Student: How does a small protein hold on to a surface where greasy side chains lie among long, positively charged arginines and lysines? That is the problem at this site on the bacterial very short patch repair endonuclease.

The target sequence is: MADTRSPDQRRRIMQSVKQKDTGPEIAVRKKLHSLGYRFRLHGRTLPGRPDLVFPSRKKVIFVHGCFWHGHDCSKGALPKSRLEYWKPKIEANKTRDERNVNELKKAGWDSLVLWQCEVARLDEAIDSVKRFLGPPGRQGSAD

The starting minibinder, 78 residues long, is: QEDFENESDEEIIQIPINGELATMAEFRKVIRQLLEIAASGEELTEEEEAMLYMAAHQLGISDEEMKRRLEAARRAGQ

In silico complex, binder last:
């Protein structure tokens, strides 16, 4: 029996779980917009390419997958099998995350991380965002 | 306006996050597709096998159960 999949098809399988604009990120965006917040998406020129950018406030928000960014919750736990593959990759991601936040801070940006597991309780996550951003309004419009 | 160009776009793009329902469907599909490759008689790469166990973990499938499924697929590919 021969495998009918090309190398490109196998690569696309692996890439299907490496996406932006995930469900948790979309839920946060929709709720914030409904509350009157305005923002830019995916700051390509900022450290870490934050998911939400509030330029006039100099604030950014990251929505992190718990597995990929090594959160200490059950969703962030590494599988027992192939730990030697996953552990260095997740640790590298965590190191990169710390570097990105530090660079943002040096450039005058405040950052907030929302974890996948926190966004599952959307109202609580949004309360955290409101405390981080302050009230919505014309001051927070995307520039 | 400040531009931060000291980081590779490729590194950032390769850090996905997991959605609830849609991503669970994607993990099921990835498991199915990787097991189909194994059942065709092809070997999985190190990355593909690691992804199989990660996807299983996200779906609550034990490592032991996923190992059984992979072994069954490999036998079918003989």
């Amino acid at each position: 029996m021969a495998d009918t999949r090309s190398p490109d098809q196998r690569r696309r399988i692996m890439q299907s779980v490496k996406q932006k604009d995930t469900g948790p990120e979309i839920a946060v965006r929709k709720k914030l917009h409904s509350l009157g917040y305005r923002f830019r998406l995916h700051g390509r020129t900022l450290p870490g390419r934050p998911d939400l950018v509030f330029p006039s406030r100099k604030k950014v928000i990251f929505v992190h997958g718990c597995f990929w960014h090594g959160h200490d919750c059950s969703k962030g736990a590494l599988p027992k099998s192939r730990l030697e593959y996953w552990k260095p990759k997740i640790e590298a991601n965590k190191t990169r995350d710390e570097r990105n936040v530090n660079e943002l801070k040096k450039a005058g940006w405040d950052s907030l991380v929302l974890w996948q597991c926190e966004v599952a309780r959307l109202d609580e996550a949004i309360d955290s965002v409101k405390r981080f951003l302050g009230p919505p309004g014309r001051q927070g419009s995307a520039d | 306006q400040e531009d931060f160009e000291n980081e590779s776009d490729e590194e950032i793009i390769q850090i996905p996050i997991n959605g609830e329902l849609a991503t669970m469907a994607e993990f099921r599909k990835v498991i199915r597709q990787l097991l189909e490759i194994a059942a065709s008689g092809e070997e999985l790469t190190e990355e593909e096998e690691a992804m199989l166990y990660m996807a299983a973990h996200q779906l609550g499938i034990s490592d032991e159960e996923m190992k059984r499924r992979l072994e069954a697929a490999r036998r079918a590919g003989q």

Tutor: It has to cover the nonpolar groups while leaving each charge either a partner or access to water. All the structures and binding outcomes we discuss are computed predictions, with no experimental measurement behind them. Each variant is compared with the parent, the best design so far.

Student: Take D3L/D63Y. Binder D3, in a loop, has no stable contact, while D63 in helix 3 hydrogen-bonds to target K80 and S81. What happens?

Tutor: The variant is predicted to bind more weakly, so the parent stays. Its pose is too uncertain to read. Losing the D63 hydrogen bonds is a plausible cause, but the two edits cannot be separated.

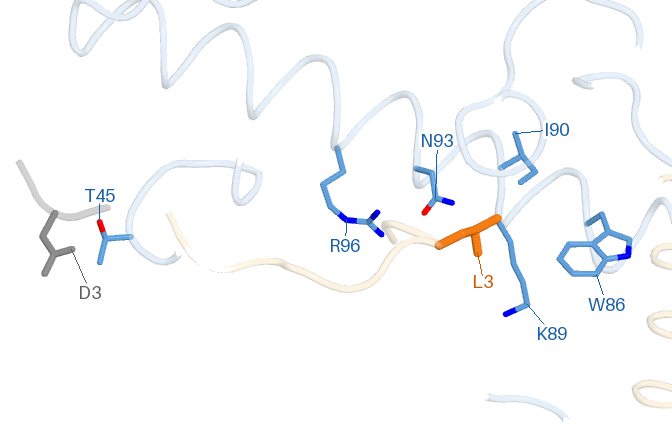
D3L laid onto the parent's pose, with the old side chain gray, the new one orange, and target residues including W86, K89 and N93 blue. Each close-up shows one of several predicted models, with close polar atoms joined by dashes; only those that persist from model to model count as bonds in the text.

Student: What about E26R? This helix 1 glutamate only grazes target S16.

Tutor: It is predicted to boost binding, and the variant becomes the parent. R26 rests against target S16 and hydrogen-bonds to the backbone of S16 and Q19. Arginine probably suits the spot because it can donate hydrogen bonds to backbone carbonyls, which glutamate cannot.

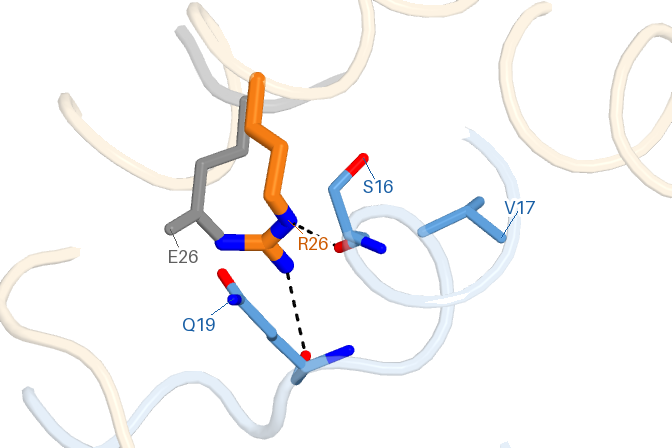
E26R beside target S16, V17 and Q19.

Student: And I13R? The binder's I13, in helix 1, has no regular partner.

Tutor: It ranks about the same and is not kept. The arginine just brushes target K30, which offers no complementary charge.

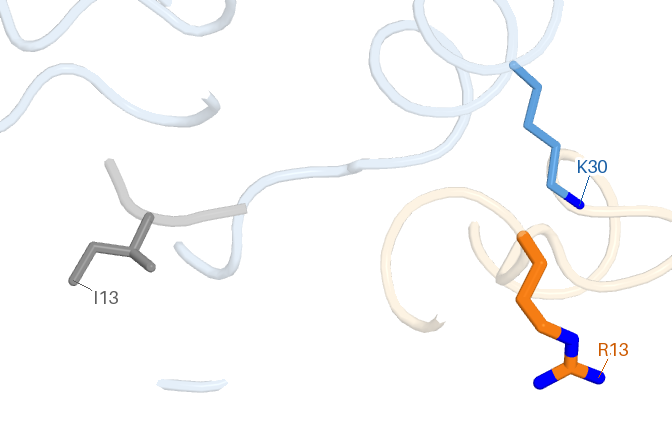
I13R near target K30, with the parent laid onto the new pose.

Student: N6D adds a negative charge at a binder loop position with no lasting contact. How does it fare?

Tutor: It scores level with the parent, which stays. D6 finds no partner either, so the added charge seems to have little to act on.

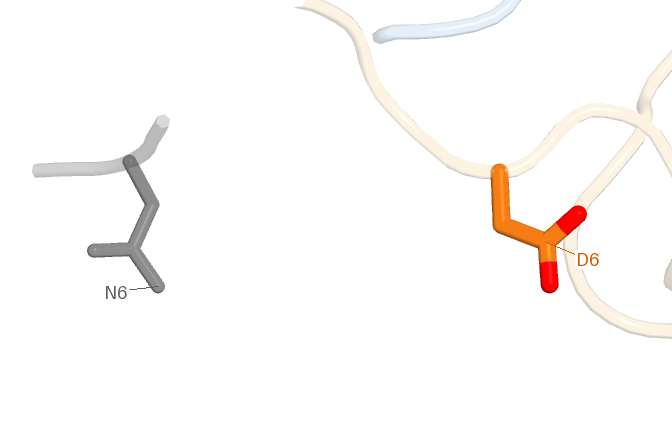
N6D, with the parent laid onto the new pose and no target residue close enough to draw.

Student: Binder T23 in helix 1 touches target D21 and hydrogen-bonds to it. What does T23V do?

Tutor: Predicted binding hardly changes, and threonine stays. Valine still touches D21 but has no hydroxyl to bond with. The pose shifts, and binder R26 also loses its hydrogen bonds to the target backbone. The contacts don't explain why this costs so little.

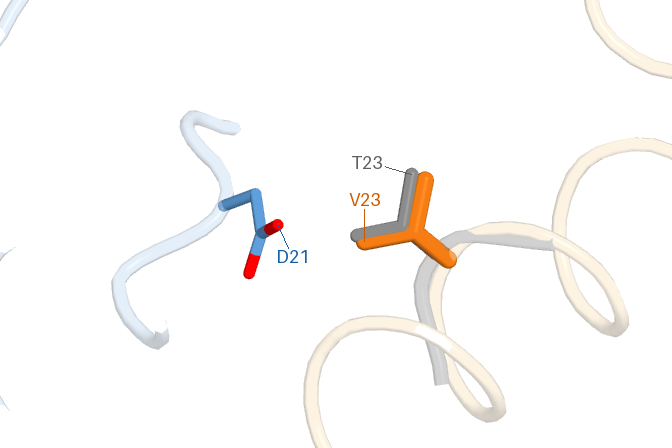
T23V beside target D21.

Student: Y53A removes a helix 2 ring that lies against target S81. What follows?

Tutor: The variant roughly ties with the parent and is set aside. In a shifted pose, A53 meets target P79 and R82, while binder D63 loses some hydrogen bonding. The ring appears dispensable.

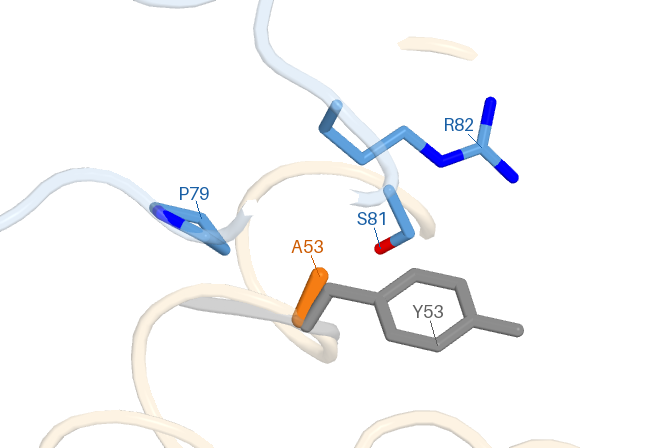
Y53A with target P79, S81 and R82.

Student: Binder V30, in helix 1, sits against target I13 and V17. How does V30K compare?

Tutor: It ranks far worse and is dropped. The lysine hydrogen-bonds to the backbone of target I13 and Q15, but the valine's packing is gone, as are the bonds from binder T23 to target D21 and from binder R26 to target S16. A long, charged side chain on this nonpolar patch probably pushes the helix out of place.

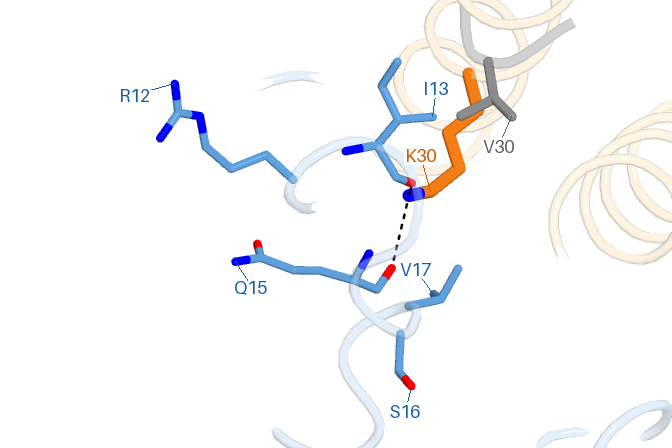
V30K among target I13, Q15, S16 and V17.

Student: Consider E5M/M54I. Binder loop residue E5 forms a salt bridge with target R44, and M54 in helix 2 lies against target F67 and W86.

Tutor: The pair underperforms in silico, so neither edit is kept. M5 has no stable contact, while I54 touches target F67, P79 and W86. The cause could be the lost salt bridge, a branched side chain fitting the rings less well than flexible methionine, or both.

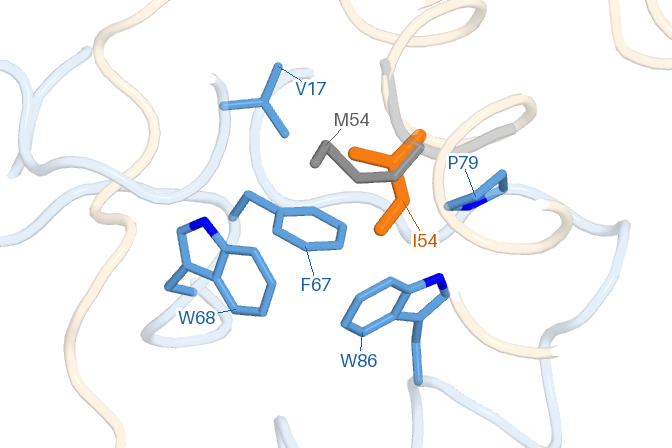
M54I with target F67, W68, P79 and W86.

Student: What of H57F? This helix 2 histidine touches target A77 and P79 and hydrogen-bonds to the A77 backbone.

Tutor: It is predicted to diminish binding, and the parent stands. Phenylalanine contacts target A77, L78 and P79 but cannot make the hydrogen bond, and binder Q58 loses its own bond to the target K75 backbone. The larger ring may sit awkwardly against this loop.

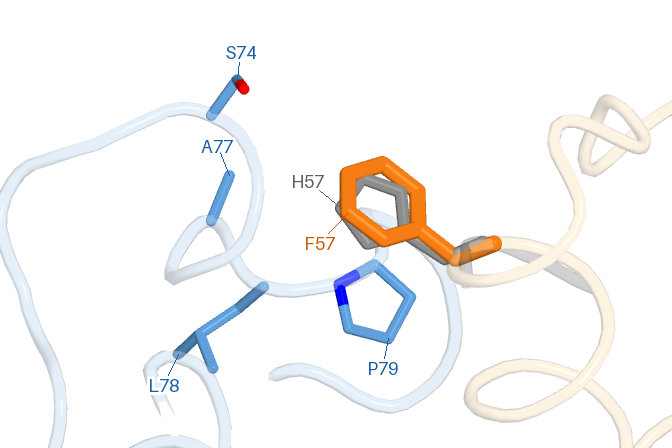
H57F against target A77, L78 and P79.

Student: G19N gives a side chain to a helix 1 glycine that skims target D21 and G23. Where does it rank?

Tutor: About even with the parent, so glycine remains. Asparagine makes the same faint contacts, and binder I12 reaches target H33 as the pose shifts. Position 19 seems too loosely engaged for this edit to matter.

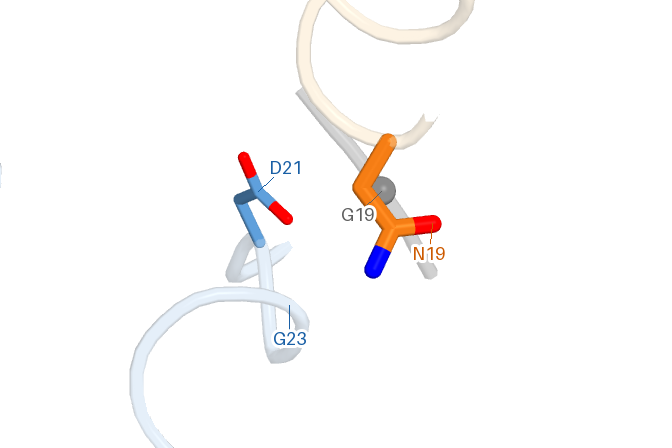
G19N near target D21 and G23.

Student: V30A/H57V changes both the binder valine on target I13 and V17 and the binder histidine on target A77 and P79. What is the result?

Tutor: This variant scores above the parent and replaces it. A30 lightly touches target I13, S16 and V17, and V57 rests on target P79. Neither edit can be credited alone. Still, the design can evidently do without the histidine's hydrogen bond and the valine's full packing, which suggests that bulk or charge contributes to the trouble with H57F and V30K.

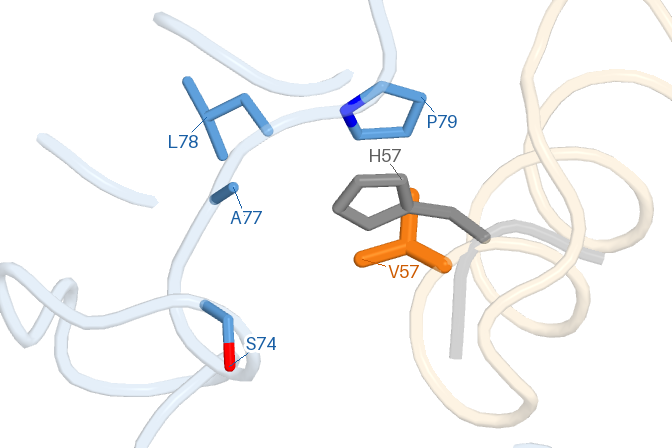
H57V with target S74, A77, L78 and P79.

Student: Binder I37, in helix 1, leans on target T4 and R10. What comes of I37T?

Tutor: Predicted binding is essentially unchanged, and isoleucine stays. Threonine hydrogen-bonds to target R5, which also gains a salt bridge from binder E36. These polar contacts may roughly offset the lost packing.

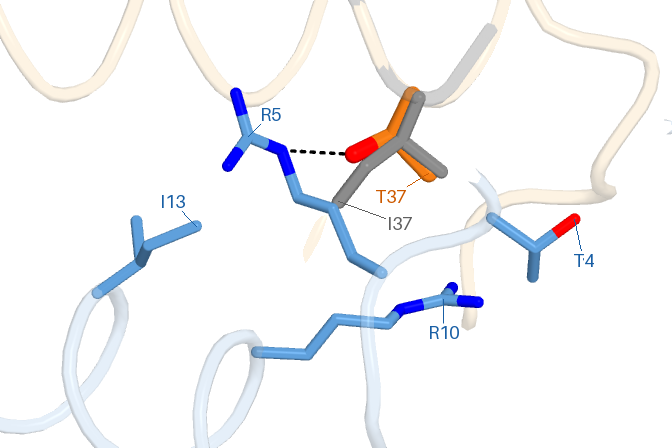
I37T among target T4, R5, R10 and I13.

Student: And L34W? This helix 1 leucine contacts target I13.

Tutor: The variant is predicted to bind more tightly and takes over as parent. W34 spans target I13, M14 and V17, so its broad ring probably covers the nonpolar patch more fully. The small binder A30, one helical turn away, may leave it room, though no variant tests that.

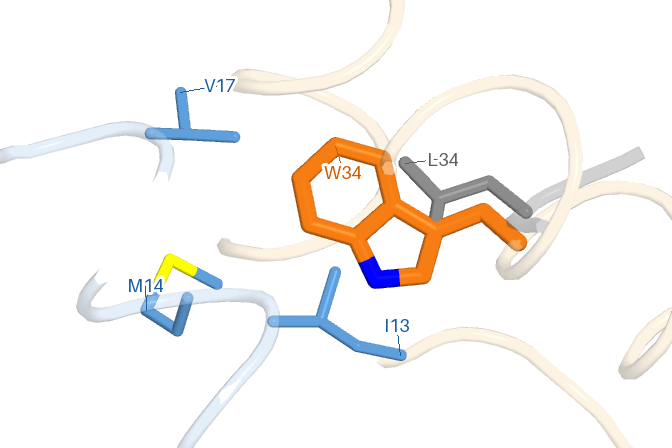
L34W against target I13, M14 and V17.

Student: Its neighbor in the binder, Q33, also lies against target I13. How about Q33E?

Tutor: There is no appreciable difference in rank, and the edit is left out. Glutamate keeps the contact with target I13, and binder E42 picks up a hydrogen bond to target T4. The similar shape of the two side chains may count for more here than their charge.

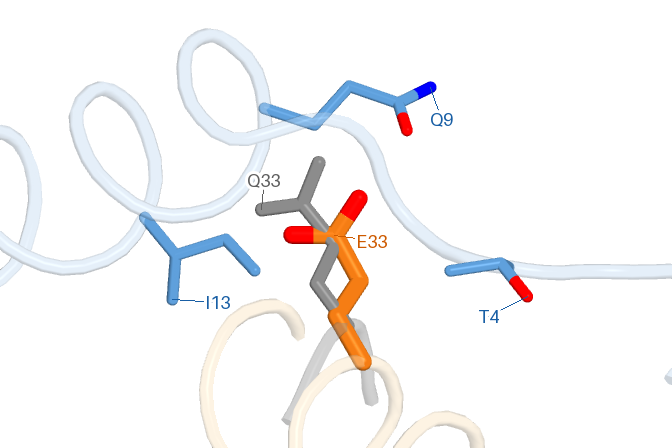
Q33E with target T4, Q9 and I13.

Student: Binder E48, in helix 2, forms a salt bridge with target R10 and touches target M14. What does E48G do?

Tutor: It scores far below the parent and is discarded. Glycine loses the salt bridge and scarcely reaches M14. Those losses probably explain much of the drop, and glycine's flexibility may also loosen the helix.

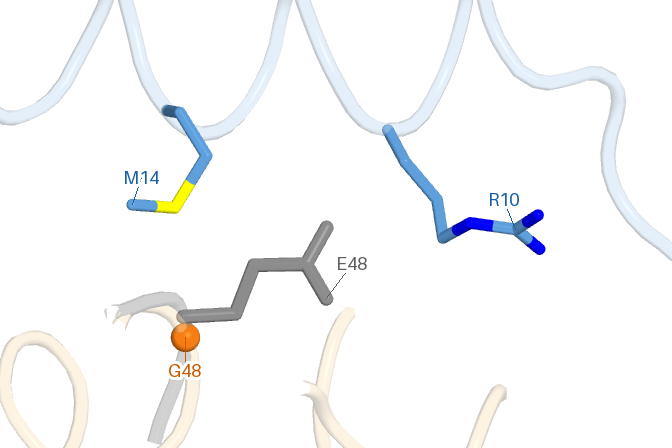
E48G beside target R10 and M14.

Student: E2Q/F4Y alters the binder's N-terminal loop, where E2 has no consistent partner and F4 rests on target R40. How does it compare?

Tutor: It performs much like the parent, so neither edit carries forward. Neither Q2 nor Y4 holds a stable contact, which suggests that the contact with target R40 contributes little.

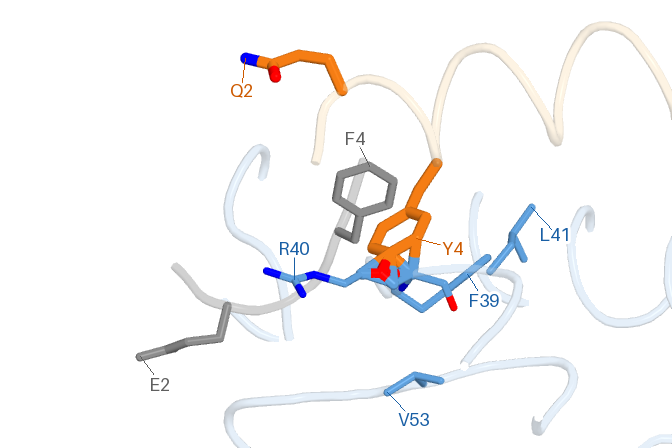
E2Q/F4Y near target F39, R40, L41 and V53, with the parent laid onto the new pose.

Student: In the same loop, binder E7 makes no lasting contact. What happens with E7L?

Tutor: It outperforms the parent in silico and is kept. L7 settles against target K30. The pose shifts so that binder F4 moves from target R40 to H33, binder D9 forms a salt bridge with target K31, and binder I12 meets target A27, while binder R26 gives up a hydrogen bond to target Q19. Leucine probably suits the hydrocarbon stem of the lysine and helps seat this end of the binder.

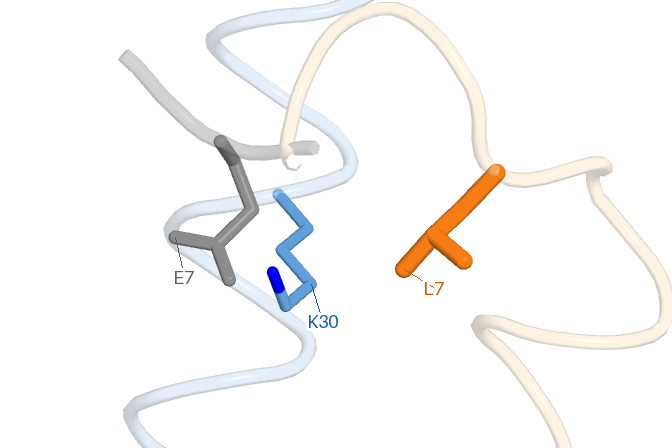
E7L beside target K30, with the parent laid onto the new pose.

Student: Which design ranks best overall?

Tutor: The one carrying E7L/E26R/V30A/L34W/H57V. It ranks far better than the start, and its interface is predicted with confidence.

Its sequence is: QEDFENLSDEEIIQIPINGELATMARFRKAIRQWLEIAASGEELTEEEEAMLYMAAVQLGISDEEMKRRLEAARRAGQ

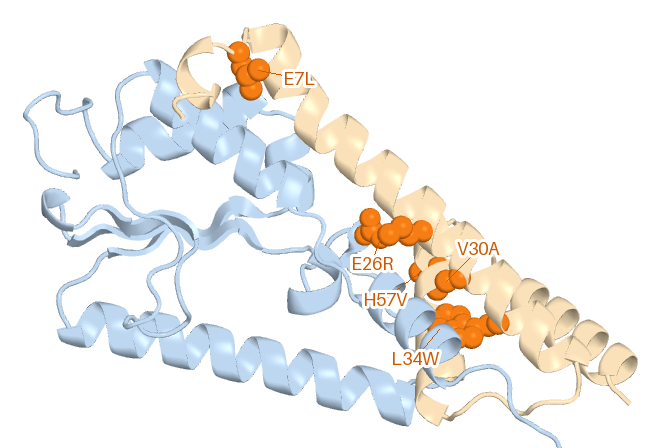
The whole final complex, with the target pale blue, the binder pale orange, and side chains that differ from the start as orange spheres.

Student: So what does this target want from a binder?

Tutor: The predictions favor nonpolar cover for target I13, M14 and V17, with a large aromatic at binder position 34 and a small, uncharged residue at 30. Binder M51 and M54 lie against the aromatic cluster of target F67, W68 and W86, and a compact valine at 57 meets target P79, though the edits at 30 and 57 gain rank only as a tested pair. Leucine at 7 extends the interface to target K30.

Around that packing, the predictions favor arginine at 26 to bond with the target backbone and glutamate at 48 to pair with target R10. Aspartate at 63, which bonds to target K80 and S81, is probably worth keeping too. They disfavor lysine at 30 and glycine at 48 most strongly, and also phenylalanine at 57. Although the site is rich in positive charge, simply adding acids at 6 or 33 brings no predicted gain, so a charge seems to help where it has a specific partner within reach.